Antibody variants against a DUF559 domain-containing protein

Target, a DUF559 domain-containing protein from Sphingomonadaceae: MPTIRPTNPHARTLRREATDAERALWARVRNRQVDGHKIRFQATLGPYVVDFLCAGKGLAIELDGSQHGEEADRTRTAWLEGQGYRVVRFSNVDVLQNLDGVLEAIRHQLAALPDVHDSPSPNPLPQAGEGF

Starting antibody Fv, numbered sequentially along each chain: VH: EVQLVQSGAEVKKPGSSVKVSCKASGGNFSRSAFSWVRQAPGQGLEWMGVIKALAGDTNYAQKFQGRVTITADESTSTAYMELSSLRSEDTAVYYCARGEIVDKRALPAYWGQGTLVTVSS VL: NFMLTQPHSVSESPGKTVTISCTRSSGSIGRYFVQWYQQRPGSAPTTVIYENSKRPSGVPDRFSGSIDSSSNSASLTISGLKTEDEADYYCQSEDVNLDVYVFGGGTKLTVL

Structure prediction before any mutation:
């Protein structure tokens, strides 16, 4: 009997959940709704597109549905942190099932981070809008 | 195979509006950014605005703020640009350009064939 | 915002090499990706360089892109010029903080 690999129904469900999670979080963070912070959707930083970015605080927010590609996730995070960003990750399930908890965690991160400044300083850090 | 097919040429009177469509096939429509860029006869490229189709996030060039509206319809895989209060200097070819996001990386832009809009007095 | 300045025109013979410059008026060229677009007469633009130096599939390796922080500029270099390379070339960069694209004024390449 020939081996025919079936379409993975979990792959389609996971893509729909990722899309729904991104929309749900965006609806709550757009238009400066999180303590007045400007959060951008699908921001480009170097070779990566970050799901959500608060450039003014150097905060990158990543949504994912699994731990697959763990080494790639480490490489991406190390690169972003090397550029001066703090990276926080939430599962798509947490966003869909505990959005208020995710938002509170985001508020906590924003409150703890210093403002990022475009002007040169004695110890300059890469800035989201100006760093690659 | 990725394709962008734009609506046909239009002739418009000053003061009216035009809405140009850009139908995308192939790739993931919702994981795309669509820019609109125009080119007046004999002139260079002028960026008008962008929409990120997944959530409808838009940004417009200051010159067009208040006159341009960019939308995306996932059910038809079509992006739209509407320009109001048309003037003769709005006569141009209008392009859509698509940047698809795959594996959290932006693919290079892919361009539609262009739509000539003529605004005649 | 910022401007991208290109020479109005350049010309060179078939088989030779040409370089088209793109100078950024404010902010660092190296902090924002530069794209290059080719537009043949009567046609839509096509991407020939993205992310400063990468080529999309199907673009010949005789097209290359680079940046130079000291002059705050990007360059498109076309080696082994062919008559089909005769086109207008536009650089483009982005202000990530504003999600705003800016095009250079364009360069008409004539292949003599």
């Amino acid at each position: 009997m020939p081996t025919i690999r079936p379409t993975n129904p979990h792959a389609r469900t996971l893509r729909r959940e990722a899309t729904d999670a991104e929309r749900a979080l965006w609806a709550r963070v757009r238009n400066r709704q999180v303590d007045g912070h400007k959060i951008r959707f699908q921001a480009t930083l170097g070779p990566y597109v970050v799901d959500f970015l608060c450039a003014g605080k150097g905060l990158a927010i990543e949504l994912d549905g699994s731990q697959h590609g763990e080494e790639a996730d480490r490489t991406r995070t190390a690169w972003l942190e090397g550029q001066g960003y703090r990276v926080v990750r939430f599962s798509n399930v947490d966003v869909l099932q505990n959005l208020d908890g995710v938002l509170e965690a985001i508020r906590h991160q924003l409150a703890a981070l210093p403002d990022v400044h475009d002007s040169p300083s004695p110890n300059p850090l890469p800035q989201a809008g100006e760093g690659f | 195979e990725v394709q962008l097919v734009q609506s046909g040429a239009e002739v418009k009177k000053p003061g009216s509006s035009v809405k140009v469509s850009c139908k995308a096939s192939g790739g993931n429509f919702s994981r795309s950014a669509f820019s609109w860029v125009r080119q007046a006869p004999g002139q260079g490229l002028e960026w008008m605005g962008v929409i990120k189709a997944l959530a409808g996030d838009t940004n417009y060039a200051q010159k067009f703020q208040g006159r341009v509206t960019i939308t995306a319809d996932e059910s038809t895989s079509t992006a739209y640009m509407e320009l109001s209060s048309l003037r003769s200097e709005d006569t141009a070819v209008y392009y859509c350009a698509r940047g698809e996001i795959v594996d959290k990386r932006a693919l290079p832009a892919y361009w539609g064939q262009g739509t000539l809009v003529t605004v005649s007095s | 915002n910022f401007m991208l300045t290109q020479p109005h025109s350049v010309s060179e013979s078939p088989g030779k090499t040409v370089t088209i410059s793109c100078t950024r008026s404010s902010g660092s060229i190296g902090r924002y990706f530069v794209q290059w677009y080719q537009q043949r007469p009567g046609s839509a633009p096509t991407t020939v360089i993205y992310e400063n130096s990468k080529r999309p599939s199907g673009v010949p390796d005789r097209f290359s892109g680079s940046i130079d922080s000291s002059s705050n500029s990007a360059s498109l270099t076309i080696s082994g010029l062919k008559t089909e390379d005769e086109a207008d070339y536009y650089c483009q960069s982005e202000d990530v903080n504003l999600d705003v694209y800016v095009f250079g004024g364009g360069t008409k390449l004539t292949v003599l």

All structures and binding effects described here are computed predictions, not measurements.

1. Problem: VH Lys104 forms a salt bridge with target Asp51, hydrogen-bonds to the Val49 and Leu63 backbones, and rests against Arg76. What does K104N do? Solution: It gives a predicted loss, so the start remains the baseline. Asn104 keeps the Val49 and Arg76 contacts, but the short, neutral side chain probably cannot replace lysine's reach toward Leu63 or its charge beside Asp51.

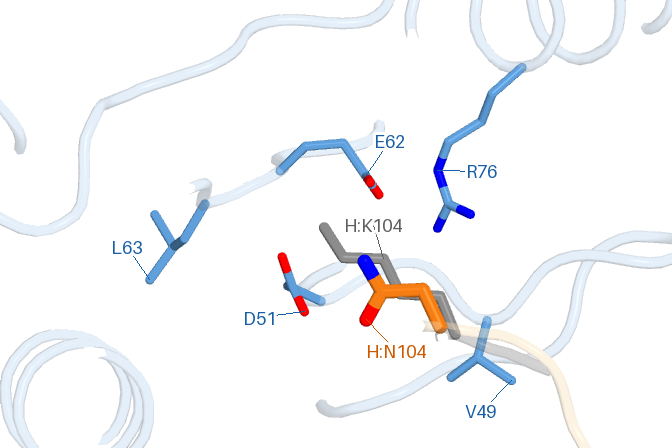
VH K104N, with the old side chain gray, the new one orange, and target residues including Val49, Asp51, Leu63 and Arg76 blue. Dashes in these pictures mark polar contacts in a single prediction; the text follows the consensus of the predictions, so the two can differ.

2. Problem: VH Ile101 touches target Gln42 and Val49, VL Tyr32 has no stable contact, and the VL Asn97 backbone bonds to target Arg40. How does VH I101N fare with VL Y32V and N97Y? Solution: Predicted binding is about level, and the baseline stands. Asn101 keeps only Val49, while Tyr97 trades Arg40 for target Ala55 and Val116. New packing in the shifted pose may offset what is given up.

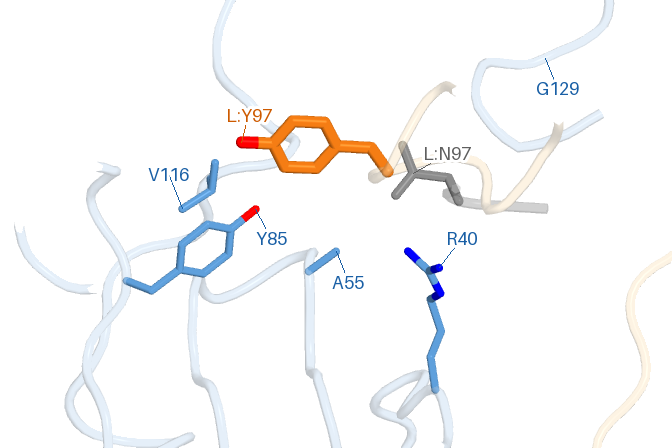
VL N97Y with target Arg40, Ala55 and Val116.

3. Problem: VH Lys52 lies against target Phe41 and Gln42 and bonds to the Phe41 backbone, while VL Arg31 has no lasting partner. What follows from VH K52N with VL R31N? Solution: A large predicted loss rules out the pair. The complex cannot be modelled reliably. Shortening Lys52 is the likelier cause, given its contacts, but neither change is tested alone.

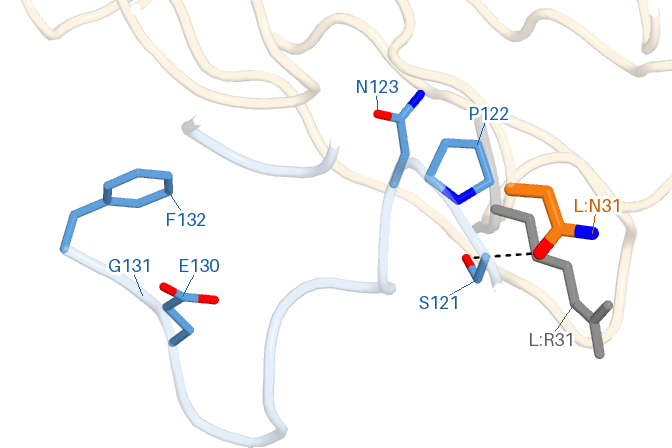
VL R31N with target Ser121, Pro122 and Glu130.

4. Problem: VH Ser30 grazes target Arg23, VL Arg31 is unengaged, and VL Asn97 bonds to target Arg40. What about VH S30G with VL R31M and N97F? Solution: The prediction hardly moves, and none is kept. Gly30 and Met31 make no stable contact. Phe97 meets target Asp118 and Ser119, perhaps an even exchange for the Arg40 bond.

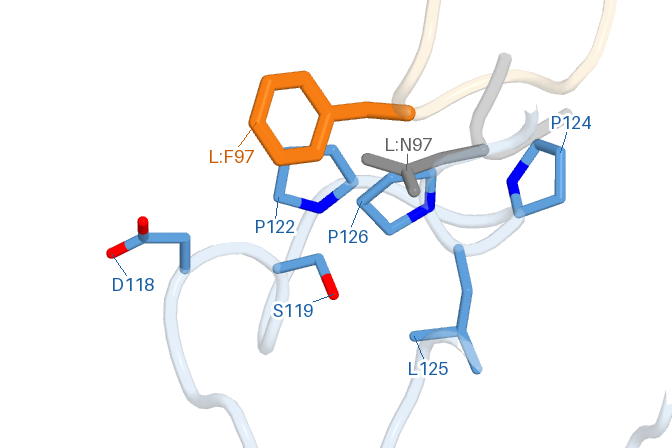
VL N97F with target Asp118 and Ser119, the old binder overlaid on the new pose.

5. Problem: VL Asn97 bonds to target Arg40, which VL Leu98 only brushes. Do N97Q and L98T matter? Solution: They are predicted to be neutral and are set aside. Gln97 skims target Ala55 and Thr98 has no firm partner. VL Asp99 now touches Arg40, which may compensate.

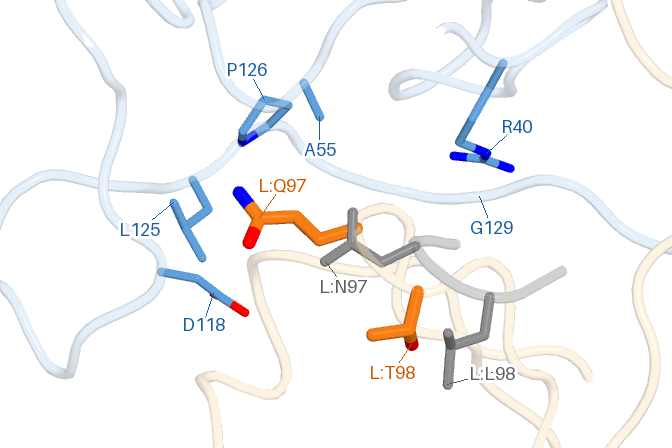
VL N97Q and L98T with target Arg40 and Ala55.

6. Problem: VH Arg31 pairs with target Glu22, VH Ile101 touches target Gln42 and Val49, and VH Lys104 engages target Val49, Asp51, Leu63 and Arg76. What comes of R31S, I101N and K104I together? Solution: The predicted loss is large, and all three are dropped. No dependable pose emerges. Removing the positive charges facing Glu22 and Asp51 is a plausible cause, though the changes' shares cannot be separated.

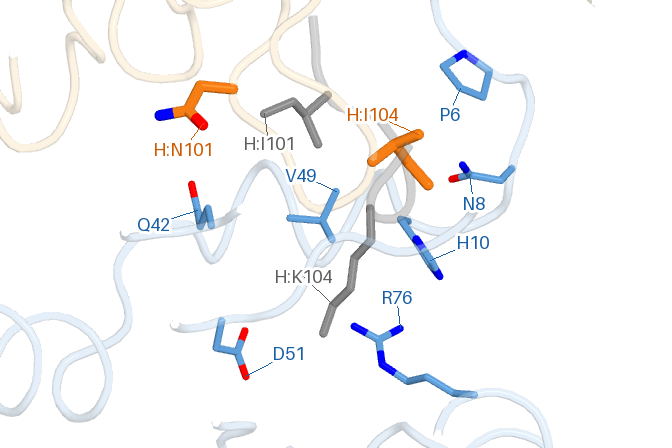
VH K104I and I101N with target Gln42, Val49, Asp51 and Arg76.

7. Problem: VL Phe33, in CDR-L1, sits against target Gly46. What is the effect of F33A? Solution: A predicted gain makes this the baseline. Ala33 still touches Gly46. As the pose shifts, VL Arg31 bonds to the Gly46 backbone and target Tyr85, and VL Glu51 reaches target Pro47, although VH Ala55 leaves target Phe41. Removing the bulky ring probably lets VL settle closer to the Gly46 loop.

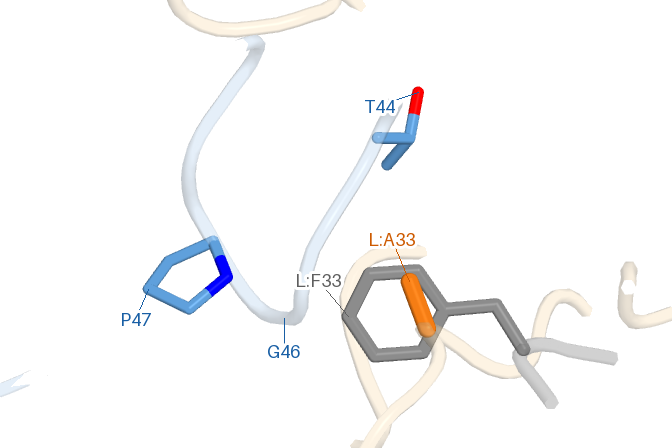
VL F33A with target Thr44, Gly46 and Pro47.

8. Problem: VH Leu54 nestles among target Thr19, Glu22 and Phe41, its backbone bonded to Arg23, and VH Arg105 leans on target Tyr48. How do L54D and R105L fare? Solution: They bring a large predicted loss and are discarded. There is no trustworthy pose to inspect. Aspartate would give up hydrophobic packing and could repel Glu22, but R105L may also contribute.

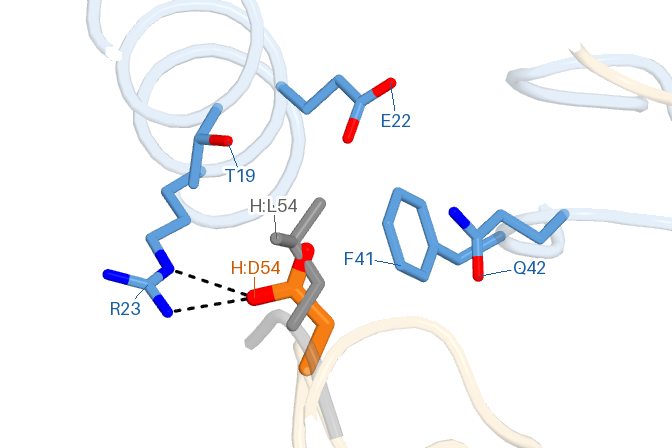
VH L54D with target Thr19, Glu22, Arg23 and Phe41.

9. Problem: With VH Leu54 touching target Thr19, Glu22, Arg23 and Phe41, what does L54Y do alone? Solution: This step also gives a large predicted loss, so leucine stays. Tyr54 touches target Phe41 and Gln42 but loses the helix bearing Thr19, Glu22 and Arg23, and VH Lys52 no longer packs against Phe41. The ring seems too large for the site.

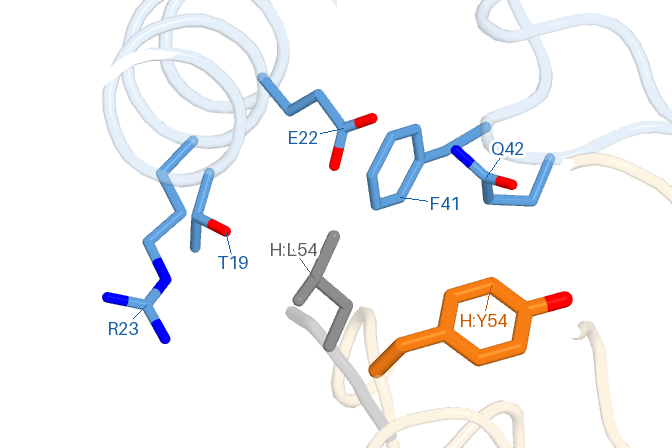
VH L54Y with target Thr19, Glu22, Phe41 and Gln42.

10. Problem: VH Ala55 touches target Trp26, and VL Glu94 touches target Thr44. What happens with VH A55V and VL E94N? Solution: The result is a predicted gain, and both join the baseline. Val55 contacts target Arg23, Trp26 and Phe41, and its backbone bonds to Trp26. Asn94 bonds to the Thr44 backbone, and VH Lys52 and Asp57 add bonds to the target backbone, while VL Asn97 releases target Arg40. Fuller hydrophobic packing and the new bonds may both help.

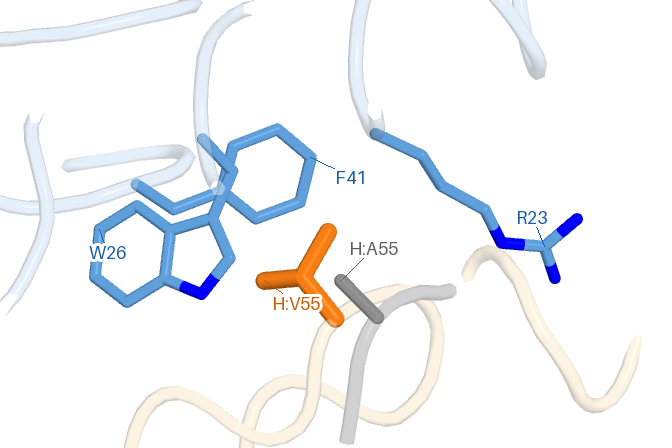
VH A55V with target Arg23, Trp26 and Phe41.

11. Problem: VH Asp57 and VL Asp99 each form a salt bridge with target Arg40. Asp57 also lies against target Trp26 and Phe41, bonding to the latter's backbone. What do VH D57G and VL D99Q do? Solution: They cause a predicted loss and are not retained. Gly57 makes no stable contact, and Gln99 merely touches Arg40. The cost may come from removing both acidic partners of Arg40, from lost packing at VH 57, or from both.

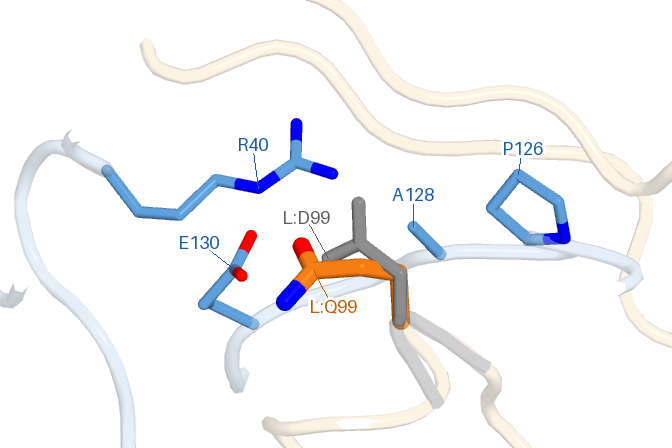
VL D99Q with target Arg40, Pro126 and Glu130.

12. Problem: VH Asp57 engages target Trp26, Arg40 and Phe41. How does D57T alone compare? Solution: Predicted binding is essentially unchanged, and aspartate stays. Thr57 lacks the salt bridge and backbone bond but still touches both aromatic residues. The charge therefore appears dispensable, at least with VL Asp99 present.

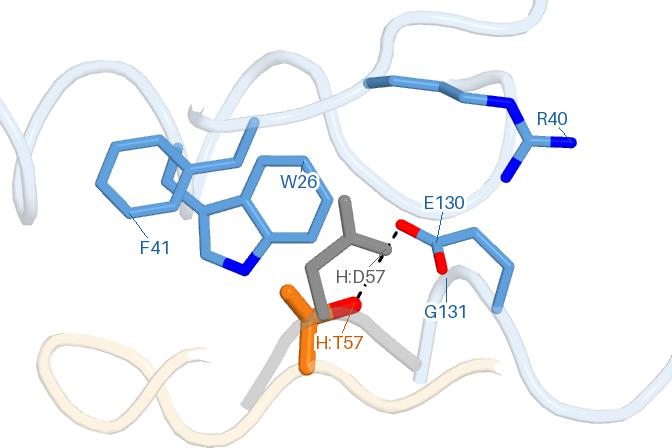
VH D57T with target Trp26, Arg40 and Phe41.

13. Problem: VH Asp57 has those same contacts, and VL Asn94 bonds to the target Thr44 backbone. What about VH D57E with VL N94D? Solution: It is a predicted draw, so the baseline holds. Glu57 keeps the aromatic contacts and the Phe41 bond, touching target Arg40 without a salt bridge, while Asp94 only grazes Thr44. Neither lost interaction seems essential.

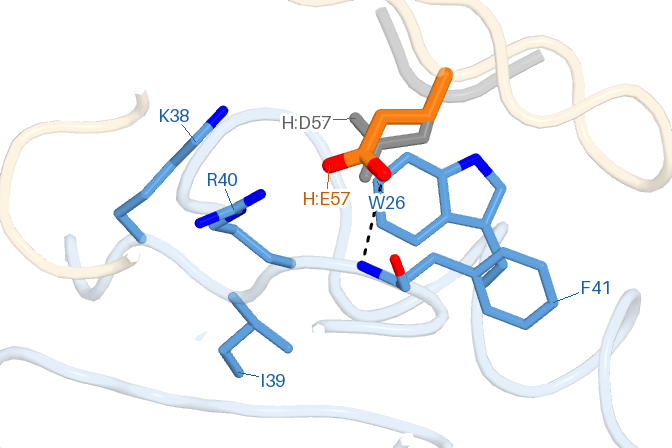
VH D57E with target Trp26, Arg40 and Phe41.

14. Problem: VH Glu100 has no stable contact, VL Arg31 rests on and bonds to target Tyr85, and VL Asn97 brushes target Ala55 and Tyr85. What results from VH E100D with VL R31I and N97F? Solution: Together they give a predicted gain and are kept. Ile31 bonds backbone to backbone with target Gly46, Phe97 lies against target Val116 and Asp118, and Asp100 remains unengaged. The new packing may help, but N97F was also part of the neutral step 4, so the contacts do not single out a cause.

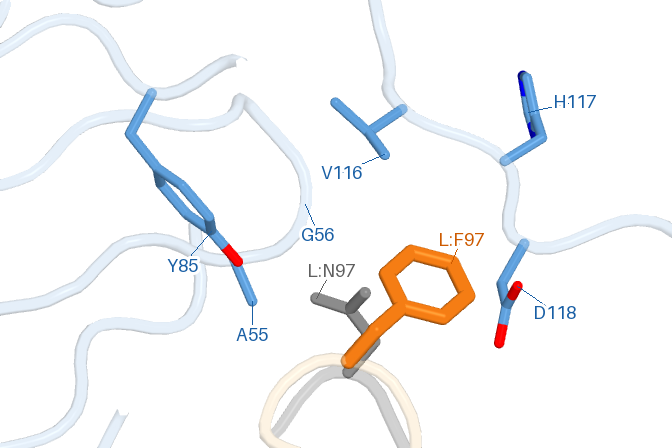
VL N97F with target Ala55, Tyr85, Val116 and Asp118.

The best design carries VH A55V and E100D with VL R31I, F33A, E94N and N97F. It shows a large predicted gain over the start, with a confidently modelled interface.

Its sequence: VH: EVQLVQSGAEVKKPGSSVKVSCKASGGNFSRSAFSWVRQAPGQGLEWMGVIKALVGDTNYAQKFQGRVTITADESTSTAYMELSSLRSEDTAVYYCARGDIVDKRALPAYWGQGTLVTVSS VL: NFMLTQPHSVSESPGKTVTISCTRSSGSIGIYAVQWYQQRPGSAPTTVIYENSKRPSGVPDRFSGSIDSSSNSASLTISGLKTEDEADYYCQSNDVFLDVYVFGGGTKLTVL

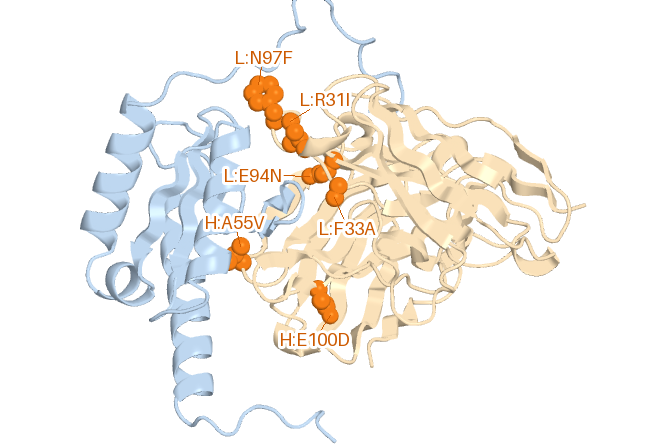
The final complex, with the target pale blue, the binder pale orange and side chains that differ from the start as orange spheres.

The predictions favor a binder whose CDR-H2 fits the patch around target Trp26 and Phe41. That means medium aliphatic side chains such as VH Leu54 and Val55, a long hydrogen-bond donor like VH Lys52, and a side chain at VH 57 that maintains packing. They also favor complementary charges: VH Lys104 for target Asp51, the best supported, and probably at least one acid near target Arg40. VH Arg31 and Glu74 pair with target Glu22 and Arg23, though neither is tested alone.

In VL, a small residue at 33 suits the target's Gly46 loop, while 97 tolerates varied side chains. The predictions argue against tyrosine at VH 54 and a short, neutral residue at VH 104. Less certainly, because the changes come in groups, they also disfavor an acid at VH 54, a shortened VH 52, and removing the acids at VH 57 and VL 99 together.